# Nanobody substitutions at the surface of a Rho-binding antiterminator

An arginine in a loop of the Sodalis Rho-binding antiterminator was the most distinctive residue of the target site, touched by both CDR1 and CDR2 of the starting nanobody. Beside it lay a strand with backbone available for hydrogen bonding, and the site extended to a helix bearing a tyrosine and acidic side chains. All structures and binding effects described here were computed, and none was measured.

Target sequence: MTMNEEYQPINCDDYDNLELACTRHWVLNLTLRNGETVTGAAREMLSRKRVEYLVIEQAGVSQDIRLDHIASFTHPELGTVVVSAE

Starting nanobody: QVQLVESGGGLVQAGGSLRLSCAASGLTDDVNGMAWFRRAPGKEREFVAAIIRVKGKTYYADSVKGRFTISRDHAKNTVSLQMNSLRPEDTAVYYCAAAENFLASLAPLPGLYDYWGQGTRVTVSA

Computed backbone of the complex, before any changes:
């Protein structure tokens, strides 16, 4: 599956958990819908050009990850959250 | 560019309600967050509420939580602020603002917002 499809908003509770992770500066383990894994500190929720992103930082390098490209995310305080559509 | 025009201000007694509207025109597809700020006489602009375009997630200043509701029209060209249980300290000029890049942690900061309306006056009498 390509990850350049039209953006699909995620479920509000999943969004809220990601925003909480940003507030708490948690390190998240992400599994993307293409099977890739990403680990990094949750930094910010960004909305730009009608797309919502999680800003993740690892070793001083930031990347913006579309929320709808995240299949699941894991942190000890949350367990594993499977991301669903709105 | 984006142009913002506020309406709905006026004089109301304490305990009353008003609904403000902000009409956005121009390159509105570039806007990803909208907000209301207010300026009371002799004070700096104060954050009131914000809403993001895609999710509809809302953010409120503590001073207005439970009394004010920010909402957007389904067409996404109009943002409203329903103000209930108004108090004299809510007296201010209310400004609509819009941001092309919306960062949730910066919602209360005027510097996040690229476009501003001219304001609408709200007076709450005792």
């Amino acid at each position: 599956m390509t990850m350049n499809e039209e953006y699909q908003p995620i479920n509000c509770d999943d969004y809220d958990n990601l925003e909480l992770a940003c507030t708490r500066h948690w390190v998240l383990n992400l599994t993307l819908r293409n099977g890739e894994t990403v680990t990094g500190a949750a930094r910010e929720m960004l909305s730009r050009k009608r797309v919502e992103y999680l800003v993740i930082e690892q070793a001083g390098v930031s990347q913006d990850i579309r929320l709808d490209h995240i299949a699941s995310f894991t942190h000890p305080e949350l367990g594993t959250v499977v991301v669903s559509a709105e | 560019q984006v142009q913002l025009v506020e309406s709905g201000g006026g004089l109301v007694q304490a305990g009353g309600s008003l609904r403000l509207s902000c009409a956005a025109s121009g390159l509105t597809d570039d806007v990803n967050g909208m907000a209301w700020f207010r300026r009371a006489p002799g004070k700096e602009r104060e954050f009131v509420a914000a809403i993001i375009r895609v999710k509809g997630k809302t953010y409120y200043a503590d001073s207005v939580k439970g009394r004010f509701t920010i909402s957007r029209d389904h067409a996404k060209n109009t943002v409203s602020l329903q103000m209930n249980s108004l108090r004299p300290e809510d007296t201010a000029v209310y400004y609509c603002a819009a941001a092309e890049n919306f960062l949730a942690s910066l919602a209360p900061l005027p510097g996040l917002y690229d476009y501003w309306g001219q304001g609408t006056r709200v007076t709450v009498s005792a």

Numbering is sequential along each chain and follows no antibody scheme. Target residues are identified as such, and all others belong to the nanobody. Each variant was made from, and compared with, the incumbent, the best design up to that point.

## N101→E

N101→E, in CDR3, was expected to strengthen the complex with the target. Asparagine had rested against target R48, and glutamate kept that contact while adding a salt bridge. Charge pairing probably explained the gain, although K55 also acquired a contact with target E52. This variant became the incumbent.

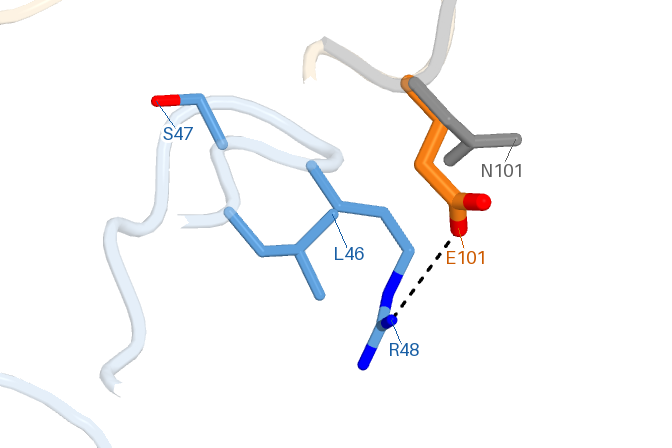
N101→E is shown with the old side chain in gray, the new one in orange, and target L46, S47 and R48 in blue. In every panel, a dashed line is a polar contact in that particular model; the text follows the consensus of the predictions, so the two can differ.

## N32→D + E101→V

The predicted affinity of the N32→D + E101→V variant was roughly maintained, and the incumbent stayed. In CDR1, aspartate preserved the packing of N32 on target S47, R48 and K49 and added hydrogen bonds there. Valine gave up the salt bridge to target R48 but lay against both that residue and target L46. A gain may have offset a loss, or both substitutions may have mattered little.

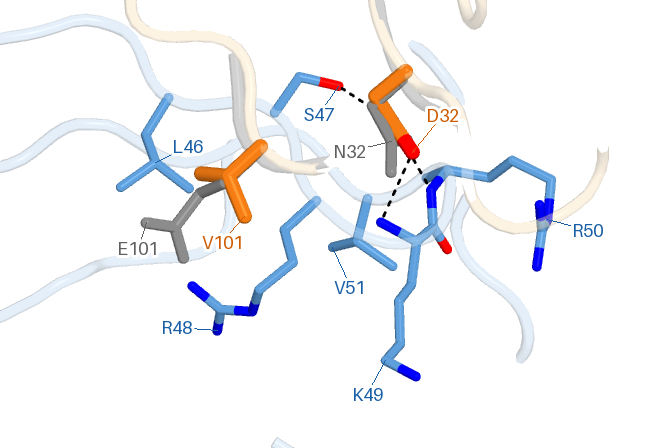
N32→D + E101→V is shown with target L46 through V51.

## N32→Y + I52→W

According to the model, N32→Y + I52→W likely diminished binding greatly. N32 had hydrogen-bonded to the backbone of target R50, while I52 in CDR2 only grazed target Y15, S47 and E52. The variant could not be placed reliably on the target. Crowding by the larger aromatic rings was plausible, but this pair alone could not show which was responsible.

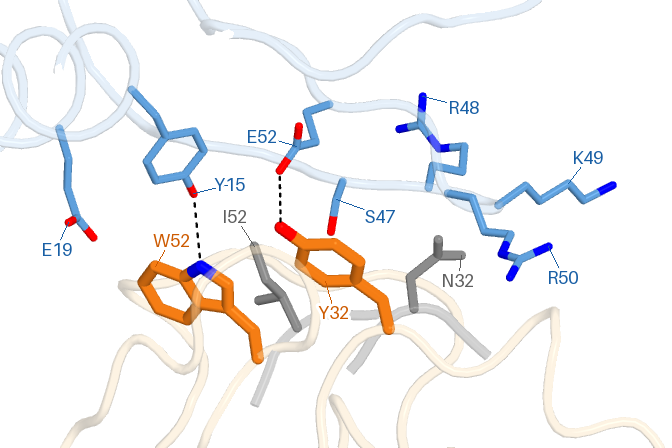
N32→Y + I52→W is shown with target Y15, E19, S47 through R50, and E52.

## D29→E + K57→R

D29→E + K57→R was expected to weaken the complex. In CDR1, D29 had formed a salt bridge and a backbone hydrogen bond with target R50, which the longer glutamate scarcely reached. In CDR2, arginine retained the lysine's contacts with target Y15, D16 and E19 and bonded to the backbone of target C12, while nearby K55 lost packing on target C12, Y15 and E52 and gained it on target P9. Conserving charge therefore did not conserve the modelled geometry.

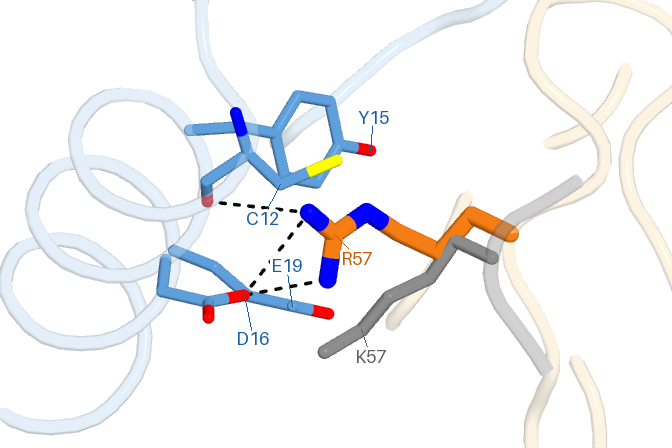
K57→R from this pair is shown with target C12, Y15, D16 and E19.

## K57→R

With K57→R alone, computed affinity decreased. Lysine had bridged to both D16 and E19 on the target helix, whereas arginine here paired only with target D16, though it still lay against target Y15. Packing of Y59 on target E19 and of K55 on target Y15 also disappeared. The compact ammonium group of lysine seemed to suit this acidic patch better than a broad guanidinium group.

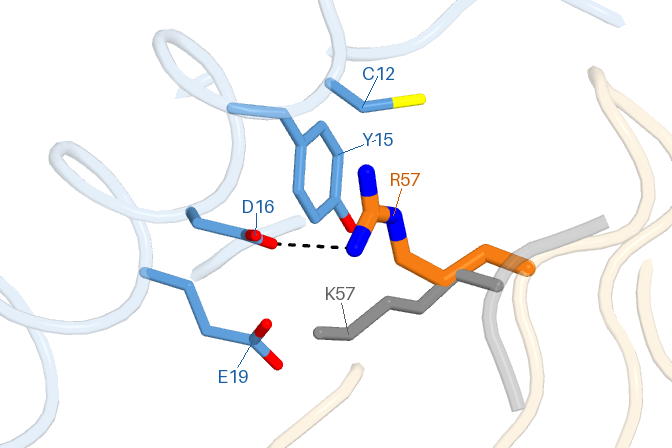
K57→R alone is shown with target C12, Y15, D16 and E19.

## N32→R

The model indicated that N32→R likely reduced binding sharply. The short amide had fitted against target S47, R48 and K49, and no dependable arrangement emerged with arginine. A long cationic side chain may have been both too large and electrostatically unwelcome beside this basic stretch.

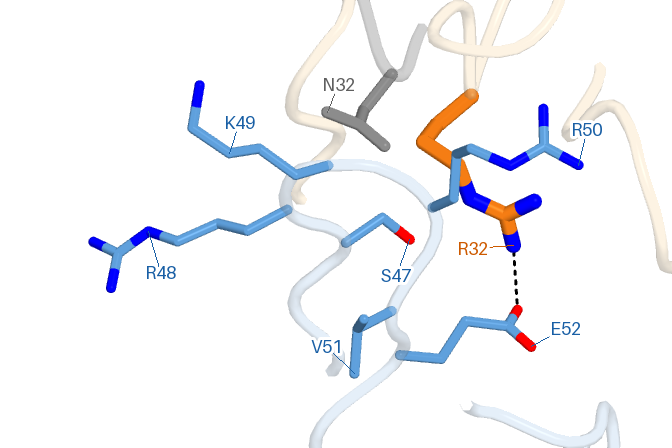
N32→R is shown with target S47 through E52.

## F102→M

F102→M, in CDR3, was predicted to weaken the complex. Both residues made the same main-chain hydrogen bond with target S47, and the only loss was the contact of K55 with target E52. The contacts did not readily explain the result, although the ring may have helped to shape CDR3.

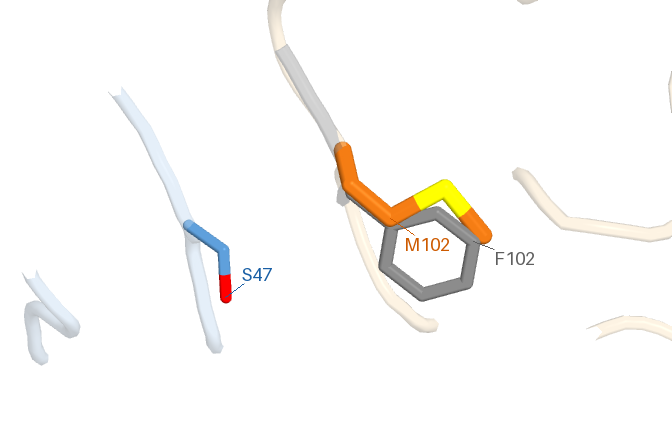
F102→M is shown with target S47.

## Y59→F + L103→Q

The modelled affinity of the Y59→F + L103→Q variant fell. Removing the hydroxyl from Y59 in CDR2 abolished its hydrogen bond to target E19 and left little contact. In CDR3, glutamine still touched target E44 but lost the leucine's hydrophobic contact with target L46. Either loss could have accounted for the decline.

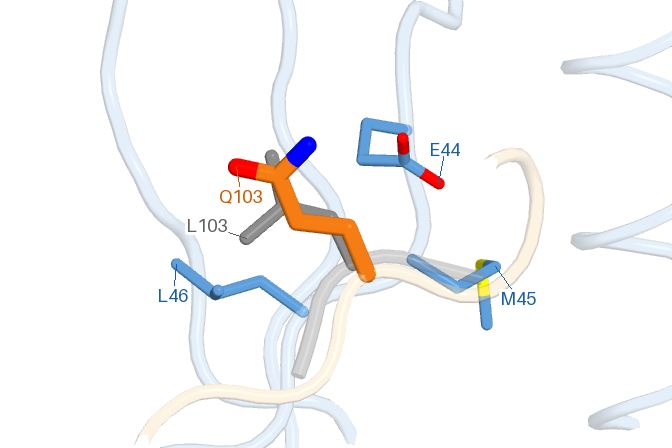
L103→Q is shown with target E44, M45 and L46.

## R53→W

By the model's account, R53→W in CDR2 likely enhanced binding. R53 had held a positive charge close to target R50. Tryptophan lay against the same residue without that repulsion, and the backbones of T28 and V31 gained hydrogen bonds to it. A neutral aromatic neighbour probably allowed the target arginine to settle against CDR1. The substitution was carried forward.

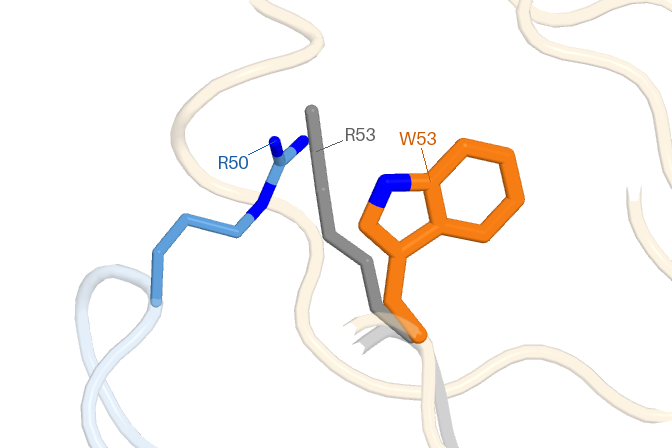
R53→W is shown with target R50.

## F102→N

F102→N was expected to weaken the complex severely. Phenylalanine had paired through its backbone with target S47, but the asparagine variant yielded no trustworthy binding geometry. Together with the milder decline for methionine, this suggested that hydrophobic bulk, preferably aromatic, supported the conformation of CDR3.

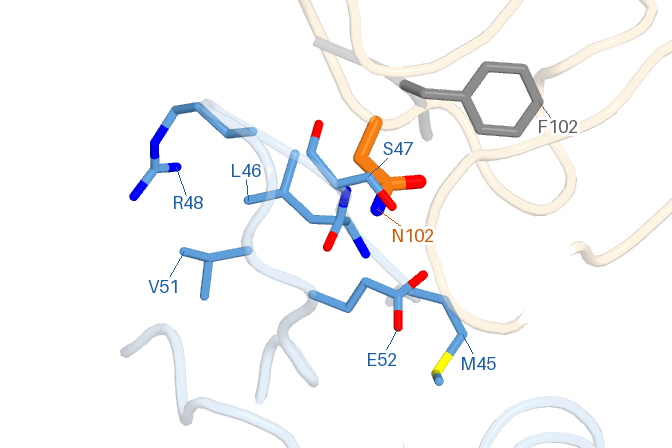
F102→N is shown superimposed on the earlier design's pose, with target M45 through R48, V51 and E52.

## V54→W

The predicted affinity of the V54→W variant dropped steeply. This CDR2 valine had nestled among target Y7, P9, R50 and E52, whereas tryptophan touched only target R50. The contacts of T28, V31 and W53 with that arginine were also lost. The indole was probably too large for the space and displaced its neighbours.

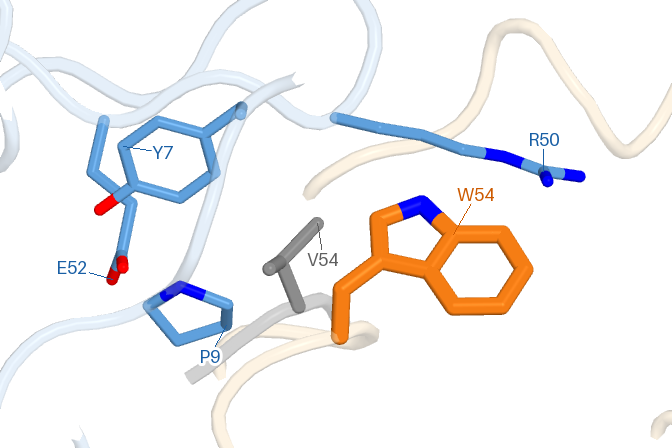
V54→W is shown with target Y7, P9, R50 and E52.

## E100→Q + A104→M

The calculations suggested that E100→Q + A104→M, both in CDR3, likely improved binding. Methionine kept the alanine's backbone hydrogen bonds to target E44 and M45 and added packing against target E19 and M45. Glutamine, like the glutamate before it, only brushed the region around target S47 and R48. The added packing was the more visible change, but neither substitution was tested alone. Both entered the incumbent.

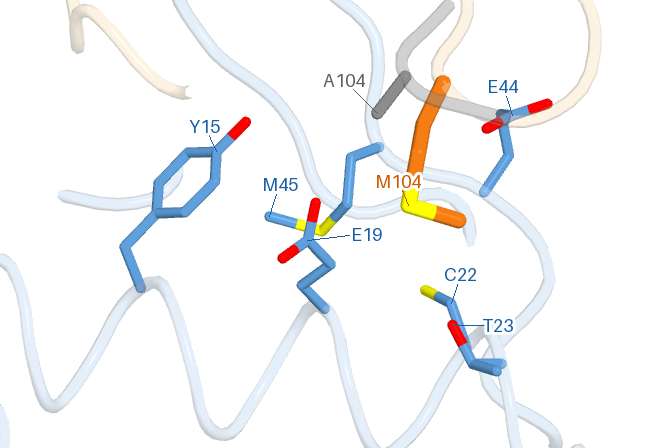
A104→M is shown with target Y15, E19, C22, T23, E44 and M45.

## K55→S + M104→A

K55→S + M104→A was expected to strengthen the complex. In CDR2, lysine had reached target I10, C12, Y15 and E86 and bonded through its backbone to target E52. Serine instead sat against target P9 and hydrogen-bonded to target E52. Y59 gained a hydrogen bond to target Y15, while V54 lost contact with target P9.

The restored alanine kept the backbone bonds and contact with target M45, but no longer touched target E19. A small polar residue may have fitted position 55 better, although its effect was not separated from the reversion. This variant became the incumbent.

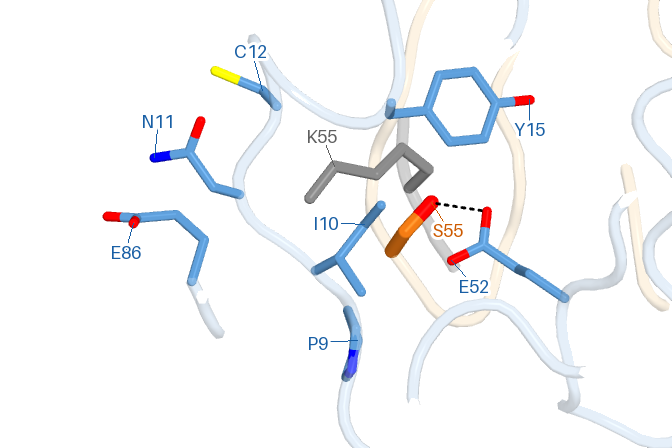
K55→S is shown with target P9 through C12, Y15, E52 and E86.

## D29→S

The computed affinity of the D29→S variant was essentially maintained, and the substitution was not adopted. In this incumbent, D29 made only marginal contact with target R50, as did serine. With the earlier salt bridge already absent, there was apparently little to lose.

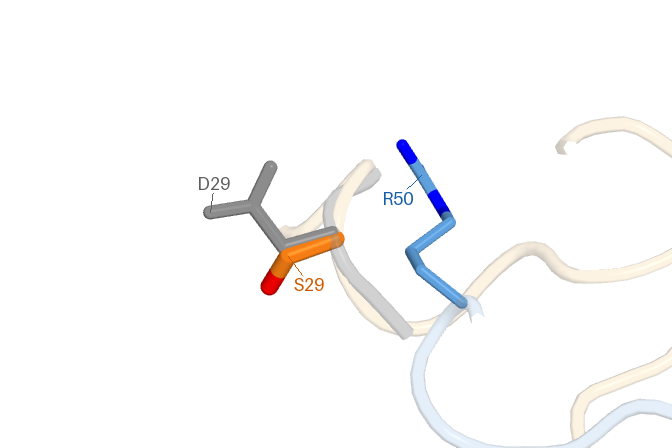
D29→S is shown with target R50.

## E101→D

In the model, E101→D likely had no appreciable effect on binding. Glutamate by now rested on target R48 without a salt bridge, and the shorter aspartate formed one with no evident benefit. Either acid seemed acceptable beside this arginine, and E101 was retained.

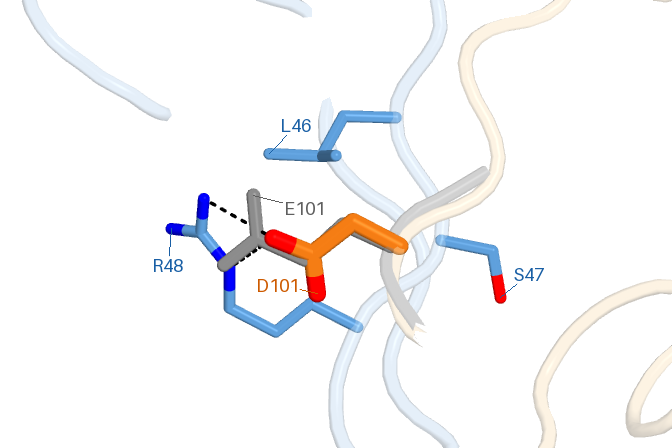
E101→D is shown with target L46, S47 and R48.

## N32→Y

N32→Y alone was expected to weaken the complex greatly. Tyrosine kept the hydrogen bonds to the backbone of target K49 and R50 and extended its packing to those residues. However, T28, V31 and W53 all lost their contacts with target R50. The ring probably disturbed the arrangement around that arginine, consistent with the poor predictions for the other variants carrying a large residue at position 32.

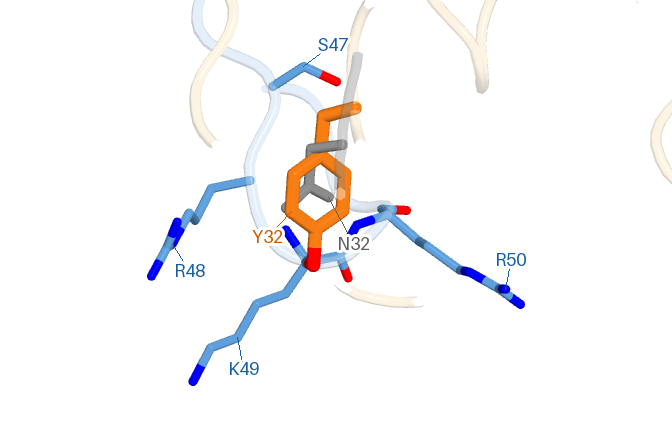
N32→Y is shown with target S47 through R50.

## R53→W + K55→S + E100→Q + N101→E

The best design overall carried R53→W + K55→S + E100→Q + N101→E. It was predicted to bind far better than the starting nanobody, and its interface was modelled with confidence.

Final nanobody: QVQLVESGGGLVQAGGSLRLSCAASGLTDDVNGMAWFRRAPGKEREFVAAIIWVSGKTYYADSVKGRFTISRDHAKNTVSLQMNSLRPEDTAVYYCAAAQEFLASLAPLPGLYDYWGQGTRVTVSA

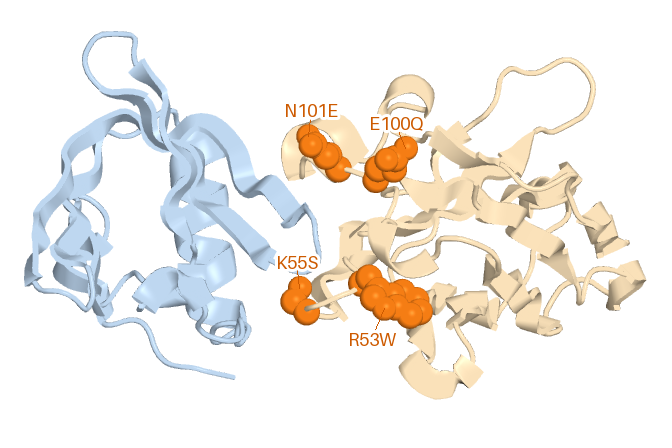
The whole final complex is shown with the target in pale blue, the nanobody in pale orange, and side chains differing from the start as orange spheres.

## What the predictions favored

Around target R50, the predictions favored tryptophan over a like-charged arginine at position 53, a compact valine at 54, and a short polar residue at 32, either asparagine or possibly aspartate. The backbones of T28 and V31 completed this cluster, and the charge at position 29 appeared dispensable once it had formed.

Along the target strand, CDR3 made backbone hydrogen bonds through positions 102, 104 and 105. The predictions preferred an acid at 101 beside target R48 and phenylalanine at 102, while alanine sufficed at 104. At the acidic target helix, they preferred lysine at 57. Support for S55, Y59, Q100 and L103 was less direct, because it came only from paired substitutions.

The changes to avoid, on this computed evidence, were above all bulky residues at 32 or 54 and a small polar residue at 102, followed by methionine at 102 and arginine at 53 or 57.